A nanobody against an Immunity protein 35 domain

The starting design was a 125-residue nanobody (VHH) directed at an Immunity protein 35 domain-containing protein from Betaproteobacteria.

Target sequence: MTLDLSAAKRLALEYLAEQQAQPGGVPCAIVDSRVVEDNEGWYFAYQSVEFLTTGDINASLVGNWPVFVSRDGLRVGPRRPDKLR

Starting nanobody: QVQLVESGGGSVQAGGSLRLSCAASGRTDSIAYMAWFRQAPGKERENVAVINWDDGRTYYAESVKGRFTISRDNAKNTVYLQMNSLKPEDTAVYYCAALTYSDDPSEPPYNKLYWGQGTQVTVSS

Backbone model:
Amino acid sequence: MTLDLSAAKRLALEYLAEQQAQPGGVPCAIVDSRVVEDNEGWYFAYQSVEFLTTGDINASLVGNWPVFVSRDGLRVGPRRPDKLR
Amino acid sequence: QVQLVESGGGSVQAGGSLRLSCAASGRTDSIAYMAWFRQAPGKERENVAVINWDDGRTYYAESVKGRFTISRDNAKNTVYLQMNSLKPEDTAVYYCAALTYSDDPSEPPYNKLYWGQGTQVTVSS
Repeated sequence: MTLDLSAAKRLALEYLAEQQAQPGGVPCAIVDSRVVEDNEGWYFAYQSVEFLTTGDINASLVGNWPVFVSRDGLRVGPRRPDKLR
Repeated sequence: QVQLVESGGGSVQAGGSLRLSCAASGRTDSIAYMAWFRQAPGKERENVAVINWDDGRTYYAESVKGRFTISRDNAKNTVYLQMNSLKPEDTAVYYCAALTYSDDPSEPPYNKLYWGQGTQVTVSS
């Protein structure tokens, strides 16, 4: 089964929600203008909700790799967008 | 890599004004946000003002709203902090910061926060 963008985004949001529930986790949102797609799937850049709403850079996430979602939905999690082949 | 150099710090009596400058060099096309922070002795570093480099939207800490103004000169890759009606509690080292974004897929999207060396501001009673 091959996902579309909407379904892939839902999986990425579920992954982020699970991460927020961990000790020290913070609410995050996908930065829709920064989503990247390649032949393997989608890469969802994300940022803390606090930074996006308040501008407080202390709340910003830095160095976080996007949430990758494979086209079949079987791989979800952090991944750099352009892995070497 | 972005380099940030602050200037304009100094001593002033309460009620006075100062203008800080922060000149950016290097990969300045990667700058997504510029900010001013301050740190008083024994306190945590506080974000006092932020400007979104793309759209110019600004954000301020409550303690400085109405007194401080962040602005930019894109031609000079420079951000300013105009500080008016200064109070002794504004005494701190002020730092410029830049949050960068990369379109390069070999890097994280929000990839680095760069800092200047700091400039001292002292406000006497």

Every structure and outcome here was computed, and none was confirmed by experiment. Numbering runs sequentially along each chain and follows no antibody scheme.

The nanobody's Phe37, Asn47, Val50 and Leu113 gathered around the target's helical Ile57. Its Tyr33 and Leu99 lay against target Phe51, and its Tyr59 against target Thr54 and Gly55. The CDR3 loop also reached across target Arg34, Ala45, Gly63, Trp65, Pro66 and Pro81. This design was the first running best, and all edits were made to the nanobody.

1. A mutant with arginine in place of Leu99 and methionine in place of Ser106 was built from the running best. It was predicted to be much the weaker binder. Leu99 had rested on target Phe51, while Ser106 only grazed target Trp65 and Arg80. The mutant could not be placed reliably, but a charge beside that aromatic ring is a plausible cause.

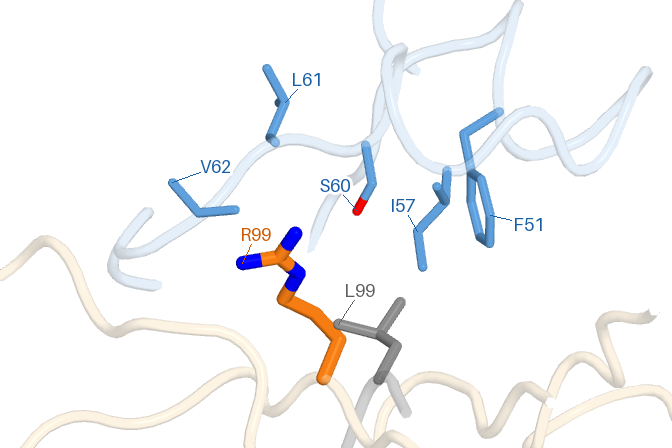
Arginine in place of Leu99 near target Phe51 and Ile57, with the old side chain gray, the new one orange and target residues blue. Each close-up shows one of several predicted models, with close polar atoms joined by dashes; the discussion ignores those that don't recur across predictions.

2. Glycine in place of Glu107, with arginine in place of Pro109, badly hurt predicted binding. Glu107 had scarcely met target Trp65, whereas Pro109 sat against target Ala45 and Pro66. No dependable pose emerged. Arginine may have suited that nonpolar patch poorly, and both edits could have loosened CDR3.

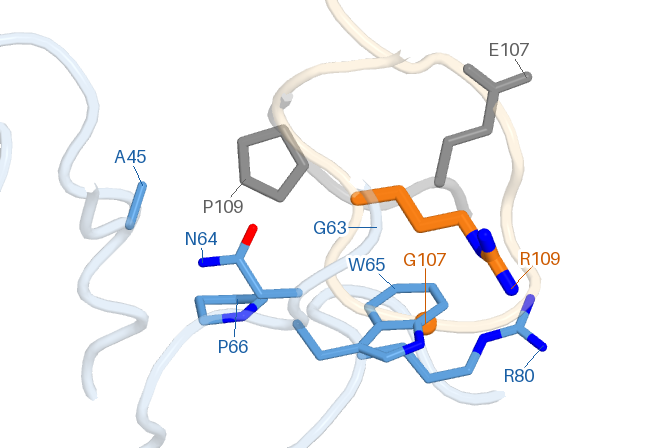
Arginine in place of Pro109 and glycine in place of Glu107, laid onto the earlier pose by target Ala45, Trp65 and Pro66.

3. The predicted effect of aspartate in place of Tyr101 and arginine in place of Ser106 was strongly detrimental. Tyr101 had leaned on target Arg34, and Ser106 was peripheral. The new contacts were uncertain, though an opposite charge may be a poor substitute for a broad ring against arginine.

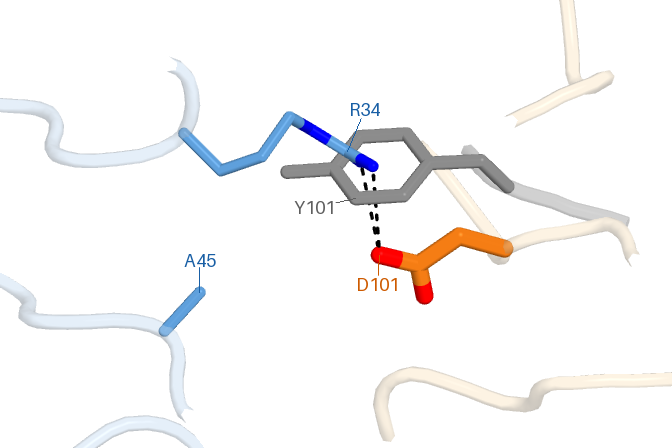
Aspartate in place of Tyr101, with target Arg34 and Ala45.

4. A mutant with phenylalanine in place of Tyr33, threonine in place of Val50 and isoleucine in place of Asn111 was predicted to be much the stronger binder, and became the running best. Phe33 kept the contact with target Phe51. Thr50 stayed against target Ile57 and added a hydrogen bond to the target's Gly55 backbone, something valine's side chain cannot do. Asn111 had hardly engaged, but Ile111 pressed on target Val62 and bonded backbone to backbone with target Gly63. The pose also shifted, bringing a backbone hydrogen bond from the nanobody's Ile31 to target Arg34, so no single edit can take the credit.

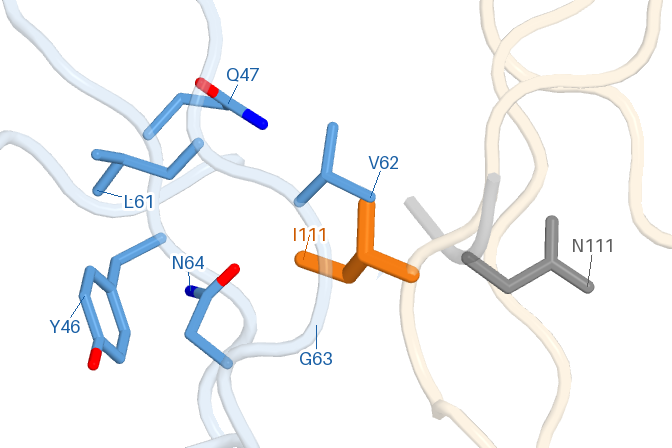
Isoleucine in place of Asn111, with target Val62, Gly63 and Asn64.

5. Methionine in place of Ala32, with serine in place of Asp54, sharply reduced modelled binding. Residue 32 only brushed target Arg34 in either form. Asp54, in CDR2, had made a hydrogen bond to target Ser33 and a salt bridge to target Arg34, while Ser54 held no steady contact. Losing the carboxylate was probably the main cost.

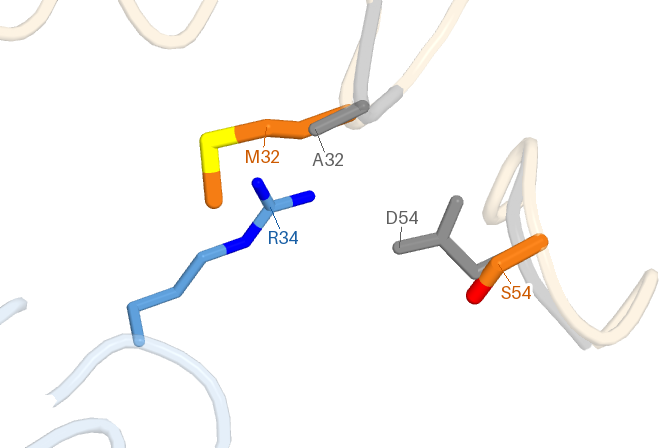
Serine in place of Asp54 and methionine in place of Ala32 by target Arg34, with the old binder laid onto the new pose.

6. The computed effect of glutamine in place of Ile31, leucine in place of Tyr59 and arginine in place of Asp103 was highly detrimental. Ile31 had bonded through its backbone to target Arg34, and Asp103 had touched target Pro81. Tyr59 had covered target Thr53 to Gly55 and hydrogen-bonded to the target's Leu52 backbone. Leucine lacks both ring and hydroxyl, which makes it a suspect, but there was no trustworthy pose to check.

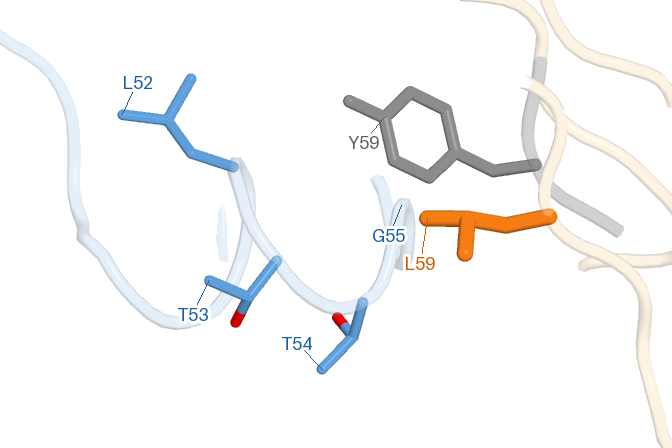
Leucine in place of Tyr59, with target Leu52 through Gly55.

7. A mutant with aspartate in place of Tyr110 and valine in place of Ile111 was predicted to be the stronger binder, and both edits were carried forward. Tyr110 had lain on target Trp65, Pro66 and Pro81, whereas Asp110 met target Gly63 and Trp65. Val111 kept its predecessor's contacts with target Val62 and Gly63, and added packing and a backbone-to-backbone hydrogen bond with target Asn64. The smaller side chains may have let the two backbones pair more closely.

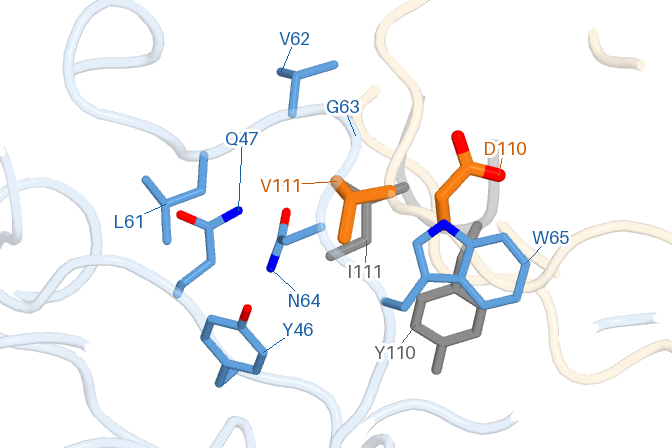
Valine in place of Ile111 and aspartate in place of Tyr110, with target Val62 through Trp65.

8. Lysine in place of Asp110, with phenylalanine in place of Leu113, greatly hurt expected binding. Asp110 had sat by target Gly63 and Trp65, and Leu113 had bridged target Ile57 and Val62. The mutant's placement was uncertain. Either the reversed charge or the bulkier ring could have spoiled the fit.

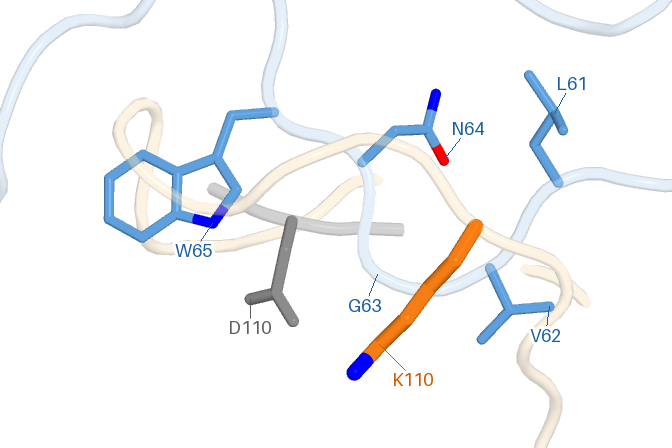
Lysine in place of Asp110, laid onto the earlier pose by target Gly63 and Trp65.

9. The predicted effect of glutamate in place of both Asp54 and Leu113 was strongly detrimental. In a shifted pose, Glu54 kept the hydrogen bond to target Ser33 but lost the salt bridge to target Arg34, suggesting that length mattered as well as charge. Glu113 lost target Val62 and set a charged side chain against the target's nonpolar Ile57.

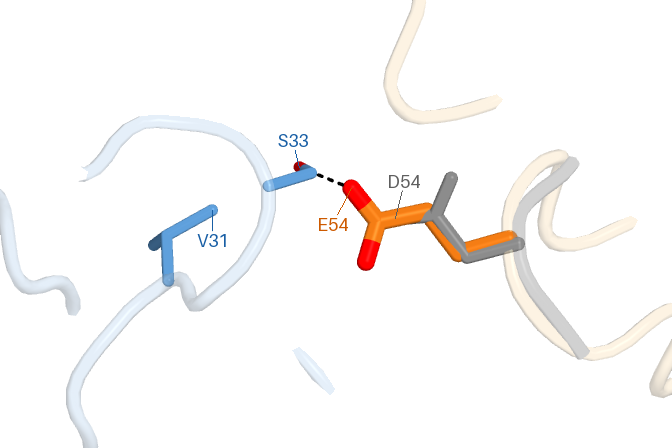
Glutamate in place of Asp54 by target Val31 and Ser33, with the old binder laid onto the new pose.

10. A mutant with valine in place of Thr50, phenylalanine in place of Pro109 and isoleucine in place of Leu113 was predicted to be a far weaker binder. It gave no reliable pose. Valine removed the hydroxyl that had reached the target's Gly55 backbone. Phenylalanine may have crowded target Trp65 and Pro66, and isoleucine's branching may have fitted target Ile57 and Val62 less well.

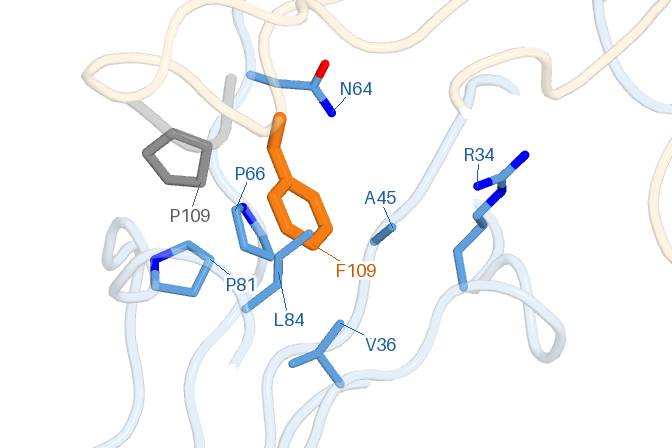
Phenylalanine in place of Pro109, with target Val36, Ala45 and Pro66.

11. Glutamate in place of Asp54, aspartate in place of Tyr101 and asparagine in place of Asp110 together hurt modelled binding severely. Tyr101 had lain across target Val31, Arg34 and Ala45 and hydrogen-bonded to target Gln47, a span too great for aspartate. Asp54 had also held target Arg34, so that region may have suffered twice. With the pose in doubt, the role of Asn110 remained unclear.

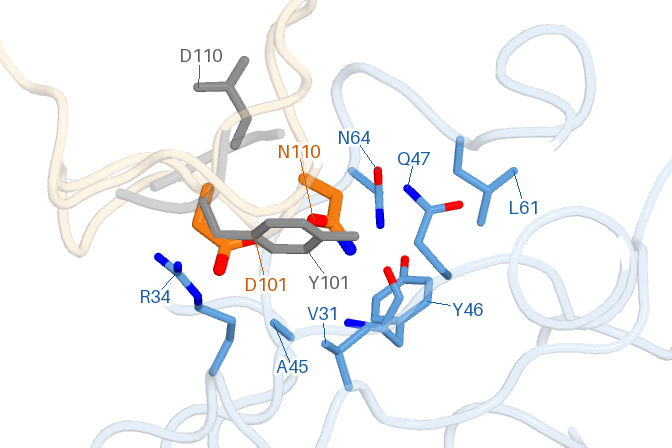
Aspartate in place of Tyr101 and asparagine in place of Asp110, laid onto the earlier pose by target Arg34, Gln47 and Asn64.

12. The computed effect of tryptophan in place of Asp29 and leucine in place of Pro109 was favorable, and this mutant became the running best. Residue 29 bonded to target Arg34 through its backbone before and after, so the contacts showed no role for the new ring. Leu109 kept target Pro66 and exchanged target Trp65 for Tyr43, perhaps filling that nonpolar patch better. The nanobody's Ser30 also gained a backbone hydrogen bond to target Arg34, and its Pro105 reached target Val36.

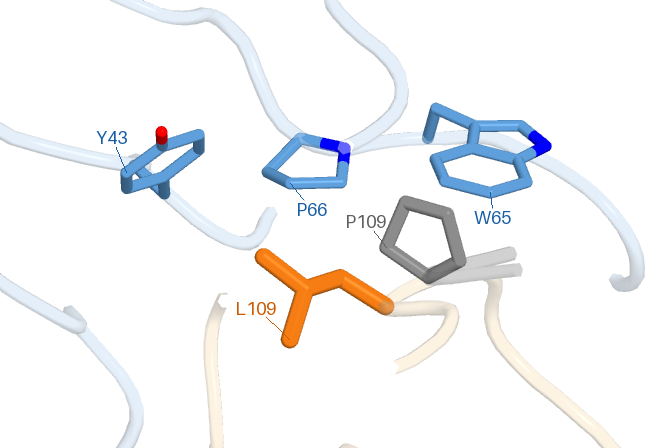
Leucine in place of Pro109, with target Tyr43, Trp65 and Pro66.

13. A mutant with leucine in place of Tyr101 and glutamine in place of Glu107 was predicted to be much the weaker binder. Residue 107 stayed marginal. Leu101 lost target Ala45 and the hydrogen bond to target Gln47, instead meeting target Phe51 and making a backbone bond to target Arg34. The pose moved, and nanobody residues 29 to 31 lost their bonds to that arginine. Tyrosine had probably helped to set the orientation.

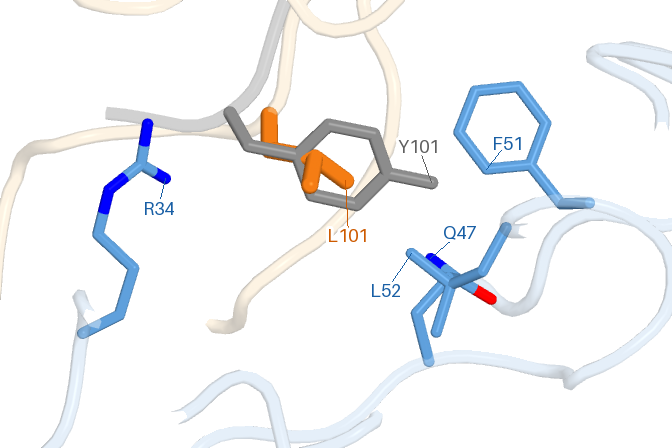
Leucine in place of Tyr101 by target Arg34, Gln47 and Phe51, with the old binder laid onto the new pose.

14. Leucine in place of Tyr59, with phenylalanine in place of Leu109, badly hurt predicted binding. Tyr59 had held target Leu52 to Gly55, and Leu109 had fitted against target Tyr43 and Pro66. The new arrangement could not be established. Both new residues had appeared in earlier losing mutants, which cast suspicion on each without isolating either.

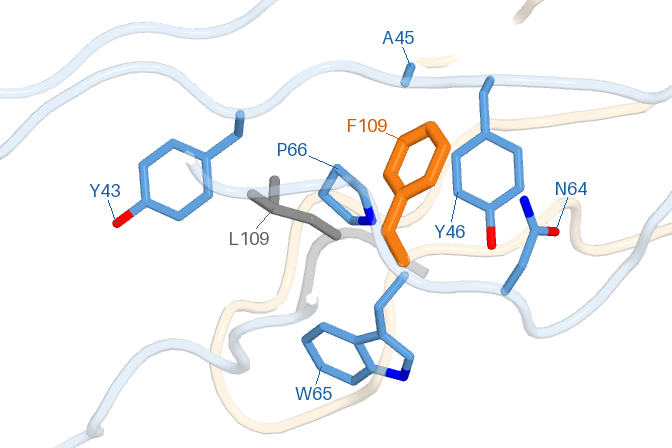
Phenylalanine in place of Leu109, laid onto the earlier pose by target Tyr43 and Pro66.

15. The modelled effect of aspartate in place of Ile31 and isoleucine in place of Asp110 was very detrimental. Ile110 retained the contacts with target Gly63 and Trp65. Asp31 gained a salt bridge to target Arg34, but the backbone bonds from nanobody residues 29 to 31 to that arginine disappeared. The new charge pair may have displaced a better arrangement.

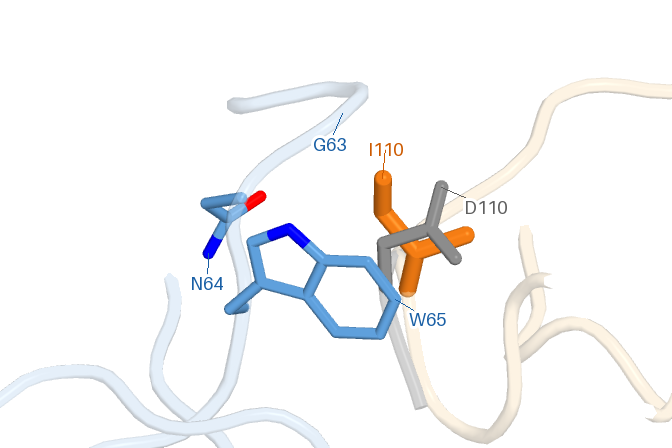
Isoleucine in place of Asp110, with target Gly63, Asn64 and Trp65.

16. A mutant with asparagine in place of Thr50 and methionine in place of Arg57 was predicted to bind far more weakly. Residue 57 remained at the fringe. Thr50 had touched target Phe51 and bonded to the target's Gly55 backbone, whereas Asn50 bonded to the backbone of target Thr54. That change of partner may explain why the pose shifted and CDR1 lost its backbone bonds to target Arg34.

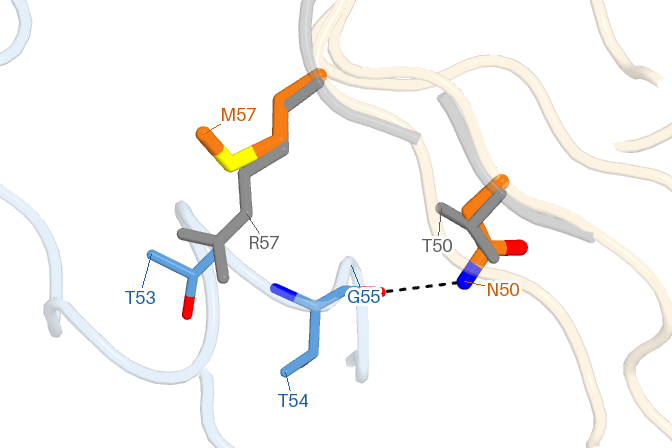
Asparagine in place of Thr50 and methionine in place of Arg57 by target Thr53 to Gly55, with the old binder laid onto the new pose.

17. Leucine in place of Ile31, methionine in place of Tyr59 and tryptophan in place of Leu99 together greatly hurt expected binding. The old residues had engaged target Arg34, Leu52 to Gly55, and Phe51, respectively. No credible pose resulted. Methionine could not supply tyrosine's hydroxyl, and tryptophan may have been too large beside target Phe51.

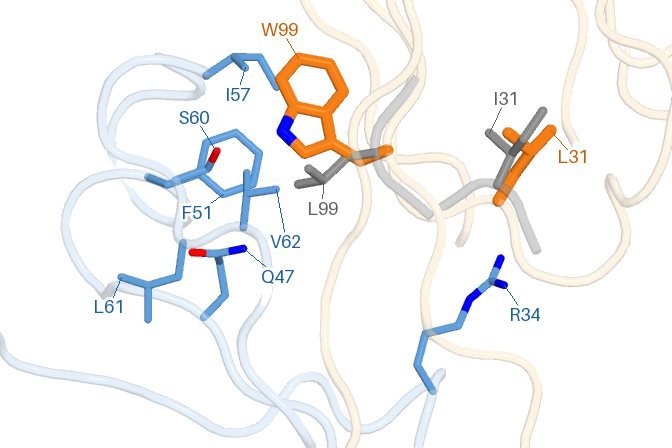
Tryptophan in place of Leu99 and leucine in place of Ile31, laid onto the earlier pose by target Arg34, Phe51 and Ile57.

The best design overall was mutant 12, which had a confidently modelled interface and was predicted to bind far better than the start. It carried Trp29, Phe33, Thr50, Leu109, Asp110 and Val111.

Final nanobody: QVQLVESGGGSVQAGGSLRLSCAASGRTWSIAFMAWFRQAPGKERENVATINWDDGRTYYAESVKGRFTISRDNAKNTVYLQMNSLKPEDTAVYYCAALTYSDDPSEPLDVKLYWGQGTQVTVSS

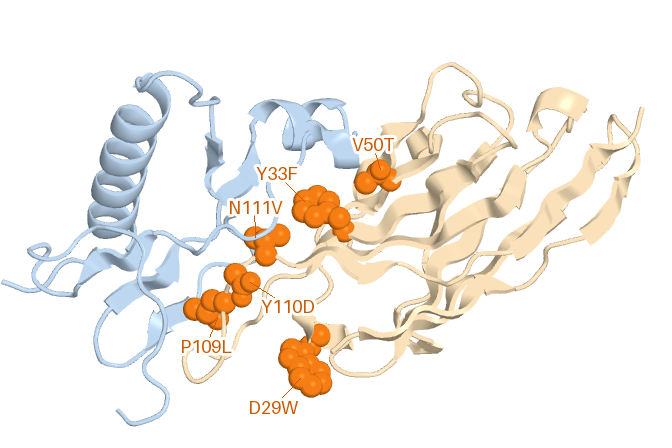
The final complex, with the target pale blue, the nanobody pale orange and side chains that differ from the start as orange spheres.

Because edits always came in groups, the preferences at single positions are inferences. Around the target's Phe51, Ile57 and Val62, the predictions favored a nonpolar surface made of the nanobody's Phe33, Phe37, Leu99 and Leu113. They favored hydroxyls on its Thr50 and Tyr59 to reach the target backbone at Gly55 and Leu52. Target Arg34 was best served by the CDR1 backbone, a short acid at nanobody position 54 and tyrosine at 101. Along the target's Val62 to Pro66 loop, the favored CDR3 had leucine at 109, aspartate at 110 and a compact valine at 111 pairing backbone to backbone.

The predictions went against mutants that put charge or large rings at nanobody positions 99 or 113, arginine or phenylalanine at 109, or an acid at 31. They also disfavored those that gave up Thr50, Asp54, Tyr59, Tyr101 or Asp110, even for a similar side chain.